The starting design is a helical minibinder with an extended leading segment, and its target is a GNAT family N-acetyltransferase from Flavobacteriales.

Target: MSNFKELTLEKFTLDILEKSWNWLNDGEIKQLTQTPNFTKEEQRTWYNGLEKNPNYFVKGIKYDGKIIGVVGLKKINFENKQAEYFGYIGEKEYWGKGLSSKIFEIIIEECRKMGITYLFLNVIPENKRAIRAYEKAGFRQTEISENNIKMVLTI

Starting design: DDDDGDGADAAGSPFSRPTRSDLREIRREVRRLLRRREPLTEEDLESLFEFVRIHAGPSLFSVPPAQQREVARAFYRMAARLLARE

A model of the two together, with the target as the first chain:
């Protein structure tokens, strides 16, 4: 039943922004995403600037009728056709459900529509399951350090 | 089979700390401006602020518009000093 459990990317709304506050203040998600402490003012200023900022593409992840996370592109550079993927599943009950392959399928198609040919991401080395998922999606590790691995996908 | 490759799908957030790659891009931009050997215009400072905000992350998100040029100028002077010692 594809419609019953369909994964879609939804417009990033104020309601999703409020959910993301709780998600990014969870210590585990904060560490996995390397997100420093930030304030409500910083978050709202970023949100209010999204409409006029072509360097971001930000969506909510909807699955099983529920907004469960955030995904997008930042540092979009139309001159060199590059962007950075970022994303997390905030609702932990949805971890381990094989959702990342569909998320990347949708994100890669959006990249093609934008003319982006190089997609990269940063992931902590301890997140071995995510790294494996990214490799299965076609990403390759390019810069490896003690605290960060940069991975690249050519589209 | 939901374990396969899906752990905590978490590869950053809009607010992630800058990486070495970000710092290289910032250094490259400051060097480009330094090589012009001209005073920075207001437009240069506005563009520099946005460039640094994109690469340096959330600490710059709440800087009010009225202060953005002065923050960019302070960053430029600090970066120029560090680059002069290379």
């Amino acid at each position: 039943m594809s419609n019953f459990k369909e994964l879609t990317l939804e417009k990033f709304t104020l309601d999703i922004l409020e959910k993301s506050w709780n998600w990014l203040n969870d210590g585990e998600i904060k560490q996995l995403t390397q997100t420093p402490n930030f304030t409500k003012e910083e978050q709202r200023t970023w949100y209010n600037g999204l409409e006029k900022n072509p360097n971001y593409f930000v969506k909510g992840i909807k699955y099983d009728g529920k907004i469960i996370g955030v995904v997008g592109l930042k540092k979009i550079n139309f001159e060199n056709k590059q962007a950075e993927y970022f994303g997390y599943i905030g609702e932990k009950e949805y971890w381990g459900k094989g959702l990342s392959s569909k998320i990347f399928e949708i994100i890669i198609e959006e990249c093609r529509k934008m003319g982006i040919t190089y997609l990269f991401l940063n992931v902590i080395p301890e997140n071995k399951r995510a790294i494996r998922a990214y490799e299965k999606a076609g990403f390759r590790q390019t810069e490896i350090s003690e605290n960060n691995i940069k991975m690249v996908l050519t589209i | 089979d939901d374990d396969d490759g899906d752990g905590a799908d978490a590869a950053g957030s809009p607010f992630s700390r800058p990486t070495r790659s970000d710092l290289r891009e910032i250094r490259r931009e400051v060097r480009r401006l330094l090589r012009r050997r001209e005073p920075l215009t207001e437009e240069d400072l506005e563009s520099l602020f946005e460039f640094v905000r994109i690469h340096a992350g959330p600490s710059l998100f709440s800087v009010p518009p009225a202060q953005q040029r002065e923050v960019a100028r302070a960053f430029y002077r600090m970066a120029a000093r560090l680059l002069a010692r290379e």

The binder's acidic tip lies near target R129, R132 and K136. A short strand, A10 to G12, pairs with the target backbone at G87, the following loop settles against target W46, and the helices add scattered contacts. All structures and outcomes here are computed, with binding changes reflecting how a predictive model rates each variant's interface. Changes always refer to the binder and are made to the working design, the best so far.

Q: Loop residue F15 packs against target L24, F38, Q43 and W46, while D22 in the first helix forms a salt bridge with target K75. What does F15H/D22F do?

A: It is predicted to impair binding severely. No reliable pose emerges, so lost hydrophobic packing and lost charge pairing are both only possible causes.

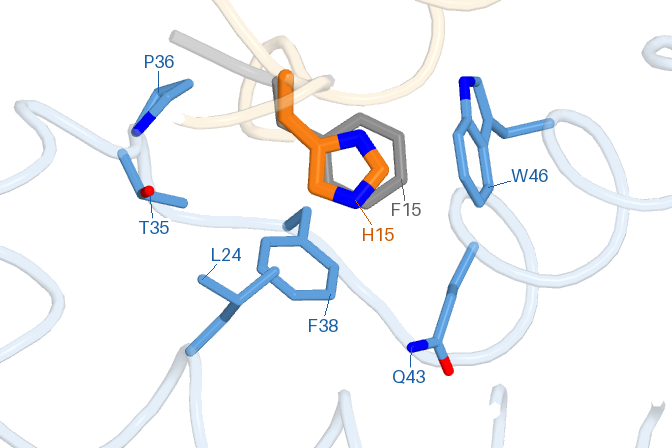
F15H near target F38, Q43 and W46, with the old side chain gray, the new one orange and target residues blue. Dashes in these pictures mark polar contacts in a single prediction; the text counts only contacts that most of the models share.

Q: What if F15H comes with D4Y, replacing a loop aspartate that forms salt bridges with target R132 and K136?

A: The pair is predicted to diminish binding. Y4 rests on target A133 without those bridges, and H15 keeps only F38 and W46. The smaller, more polar ring may fill this site less well.

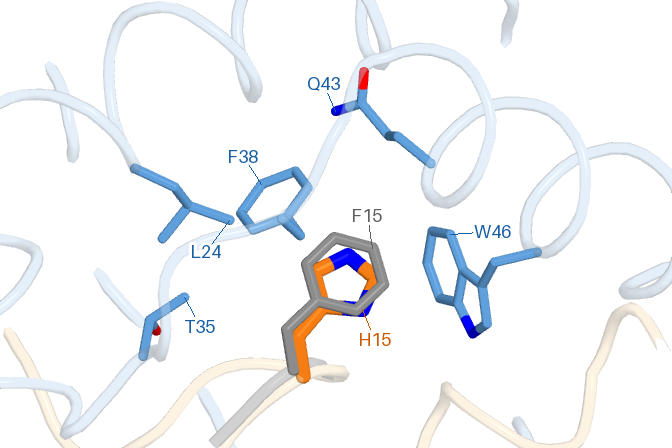
F15H among target L24, F38, Q43 and W46.

Q: Loop residue D6 touches target G96 and hydrogen-bonds to the G98 backbone. How does D6S/F15L fare?

A: This trial is predicted to be harmful. S6 keeps only target G96, and L15, like histidine, misses L24 and Q43. Hydrophobicity alone may not suffice at 15, though the lost hydrogen bond could also matter.

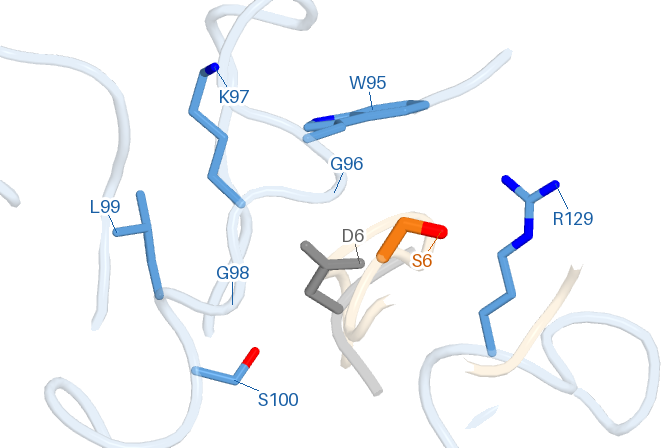
D6S beside target G96, G98 and R129.

Q: Loop residue G5 grazes target R129, and F61 in the third helix lies against target E42 and W46. What follows from G5A/F61Y?

A: Binding is predicted to improve, and both changes enter the working design. A5 only brushes target G98, whereas Y61 adds T45 to the earlier contacts. Tyrosine plausibly suits a partly polar surface by keeping the ring and adding a hydroxyl, although neither change is tried alone.

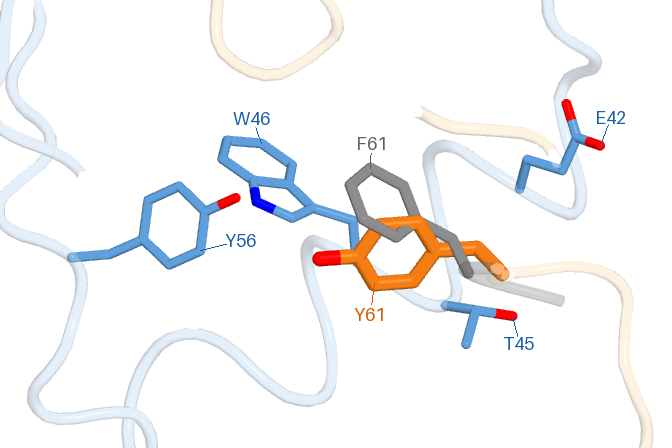
F61Y with target E42, T45 and W46.

Q: Strand residue A10 sits against target L32 and Y88. What happens with A10L/Y61Q, which also replaces the ring lying on target E42, T45 and W46?

A: The changes are predicted to destabilize the complex greatly. L10 gains contacts, including target T33 and W95, but binder residue D9 loses its backbone bond to target I89, and Q61 retains only W46. Leucine may crowd the strand while glutamine covers too little surface.

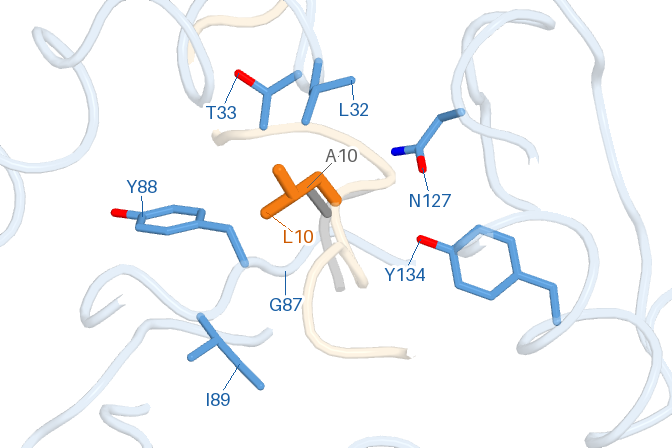
A10L among target L32, T33 and Y88.

Q: I54 in the second helix packs against target N55 and K75. What comes of I54E/Y61A, which also trims the tyrosine to a methyl group?

A: It is predicted to be very damaging. E54 still touches target K75, but A61 hardly reaches T45 and leaves E42 and W46. Losing the ring's broad contact is a likely cause.

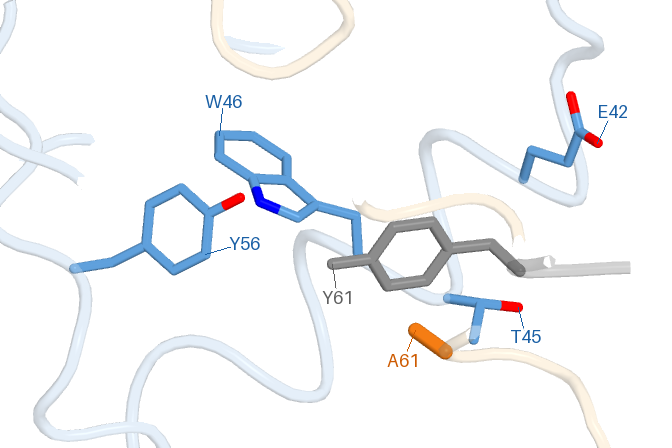
Y61A facing target E42, T45 and W46.

Q: Loop residue D9 bonds backbone to backbone with target I89, and H55 in the second helix leans on target K75. How does D9E/H55E turn out?

A: Binding is predicted to diminish sharply. E9 keeps its hold on target I89, while E55 finds no lasting partner despite the lysine's opposite charge. Contacts with target L32 and Y88 also fade, perhaps because the leading segment sits less snugly.

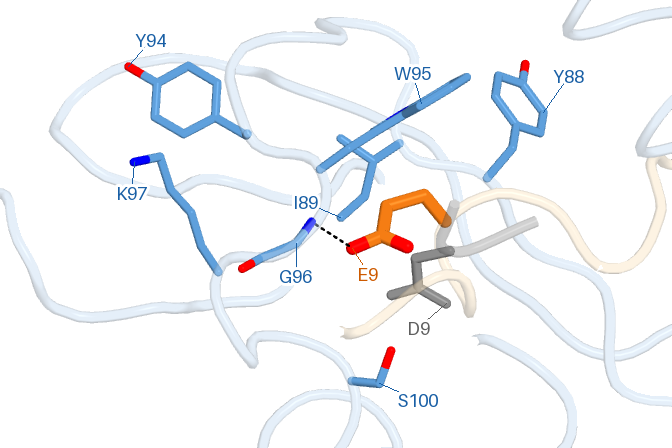
D9E near target Y88, I89 and W95.

Q: Loop residue S16 hydrogen-bonds to the backbone of target T33, and S21 in the first helix to target K150. What about S16W/S21Y?

A: The pair is predicted to be highly harmful. The model cannot place the binder with confidence, so it is only an inference that bulky rings disrupt these short polar links.

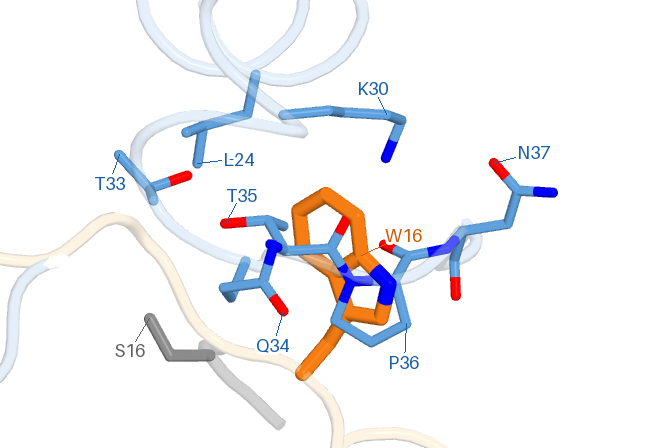
S16W laid onto the working design's pose, near target T33, Q34 and T35.

Q: Loop residue S13 touches target L24 and Y88 and hydrogen-bonds to T35, while F15 now contacts target F38, Q43 and W46. What does S13A/F15Y bring?

A: A large impairment of binding is predicted. A13 loses the bond to target T35, and Y15 trades Q43 for L24. Binder S16 and R17 also release the backbone of target T33 and Q34, suggesting that removing one hydroxyl and adding another unsettles the loop.

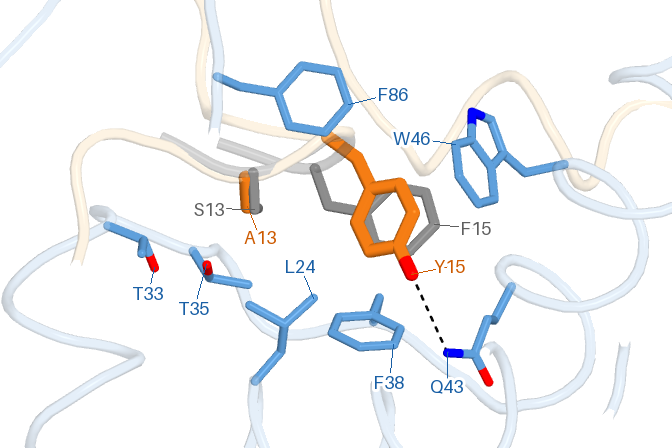
F15Y and S13A with target L24, T35, F38 and W46.

Q: D3 at the flexible tip now forms a salt bridge with target K136, and E50 in the second helix hydrogen-bonds to target N53. What is the effect of D3E/E50M?

A: The changes are predicted to be tolerated, with no clear gain, and are not kept. E3 rests against target R132 and M50 has no regular partner, so both original polar links seem dispensable.

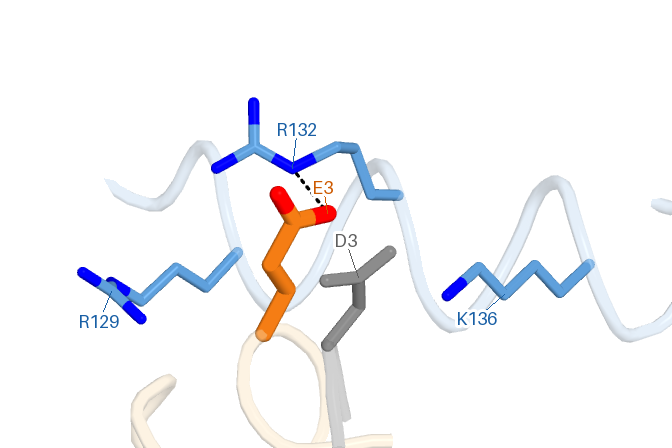
D3E near target R129, R132 and K136.

Q: D4 now only skims target G96, A133 and K136, and S16 holds the T33 backbone. Where does D4F/S16Y lead?

A: It is predicted to destabilize the complex markedly. The pose shifts, with F4 on target A133 and K136, and Y16 on K74 and K75. As with tryptophan, a large ring may not fit where serine made its bond.

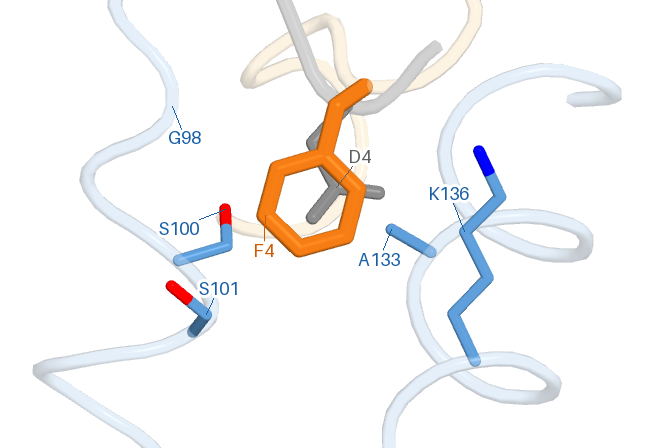
D4F beside target A133 and K136.

Q: D6 now lightly touches target G96 and R129, and I54 lies on target N55 and K75. How does D6E/I54T compare?

A: It is predicted to be harmless, leaving the working design as it is. The E6 backbone bonds to target R129, and T54 moves to Y56. Position 54 apparently needs no large hydrophobic side chain.

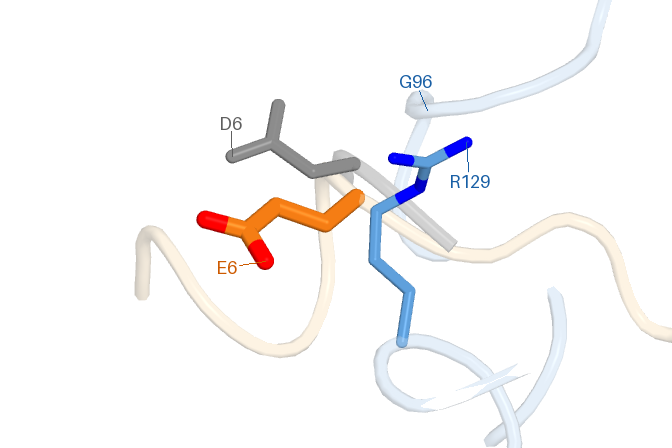
D6E with target G96 and R129.

Q: A10 contacts target L32 and Y88, while A11 touches target Y85 and Y134 and pairs with the G87 backbone. What does A10G/A11S do to this strand?

A: Binding is predicted to stay about level, and neither change is kept. G10 makes only faint contacts, but S11 preserves the pairing and adds hydrogen bonds to target G87 and Y134, which may compensate.

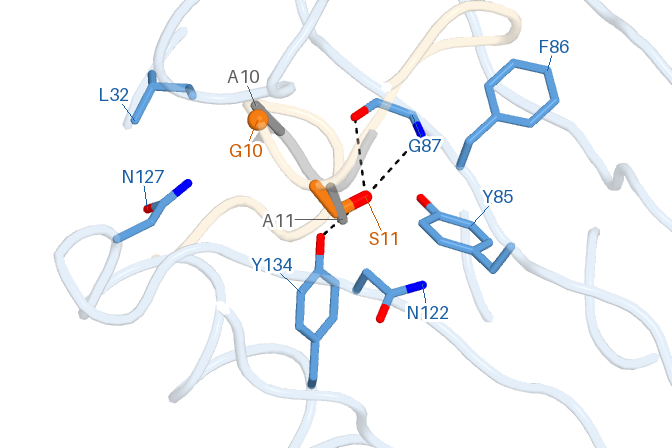
A11S and A10G along target Y85, G87 and Y134.

Q: P58 in the third helix rests on target P36 and F38, and I54 on N55 and K75. What results from I54M/P58Y?

A: Both together are predicted to be tolerated, without displacing the working design. M54 keeps isoleucine's partners and Y58 keeps only target P36, so the extra bulk seems to find nothing further to grip.

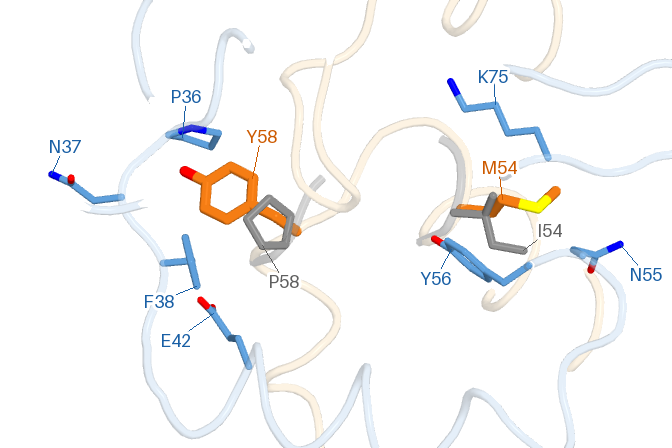
P58Y and I54M near target P36, F38, N55 and K75.

Q: D9 packs and bonds with target I89, and Y61 covers target E42, T45 and W46. How does D9T/Y61H fare?

A: The trial is predicted to impair binding. T9 loses the backbone bond, and H61 reaches only target W46. Branching may hinder the backbone's fit at 9, and histidine may be too small at 61.

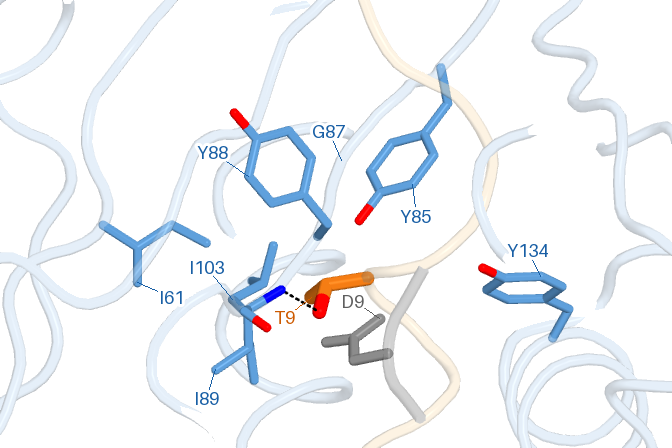
D9T near target G87, Y88 and I89.

Q: With D9 bonded to target I89 and I54 against target N55 and K75, what happens with D9P/I54E?

A: The pair is predicted to boost binding, and both changes join the working design. P9 keeps the I89 bond and adds packing on target W95, while E54 hydrogen-bonds to N55. Proline may stiffen the approach to the strand and suit these nonpolar neighbours, though the credit cannot be divided. The result also points to Y61A as the main liability in I54E/Y61A.

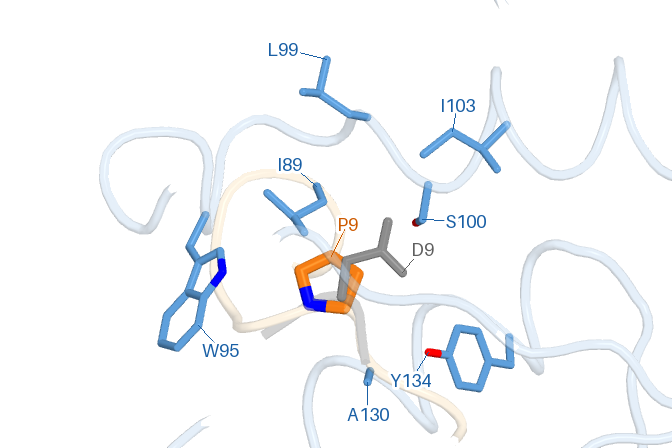
D9P among target I89, W95 and Y134.

Q: S16 still bonds to the target T33 backbone, and Y61 still lies on E42, T45 and W46. What does S16E/Y61K do?

A: It is predicted to be severely damaging. No dependable pose remains to explain why, but both the serine's bond and the ring's packing are plausible losses.

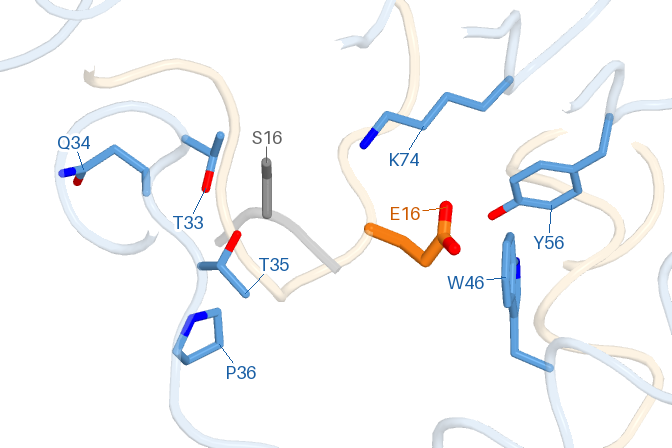
S16E laid onto the working design's pose, near target T33, T35 and K74.

The best design carries G5A/D9P/I54E/F61Y and is predicted to bind far better than the start.

Final design: DDDDADGAPAAGSPFSRPTRSDLREIRREVRRLLRRREPLTEEDLESLFEFVREHAGPSLYSVPPAQQREVARAFYRMAARLLARE

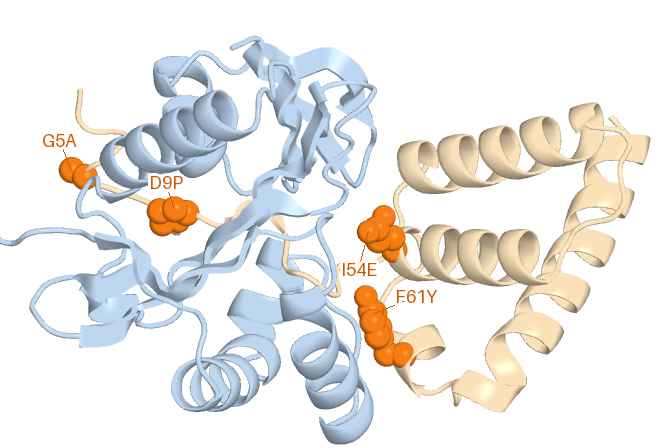
The final complex, with the target pale blue, the binder pale orange and side chains that differ from the start as orange spheres.

Although every trial couples two changes, the predictions favor a consistent pattern. This target appears to want small binder residues at 10 to 12, pairing with its G87, preceded by proline at 9 against its I89 and W95. The next loop does best with serines at 13 and 16 bonding to target T35 and T33, and phenylalanine at 15 against F38 and W46. Tyrosine is favored at 61, spanning target E42, T45 and W46. Binder positions 3, 6, 50, 54 and 58 look more forgiving, with glutamate at 54 offering a bond to target N55. The predictions argue against bulk at 10 or 16, replacing F15, and smaller or non-aromatic side chains at 61.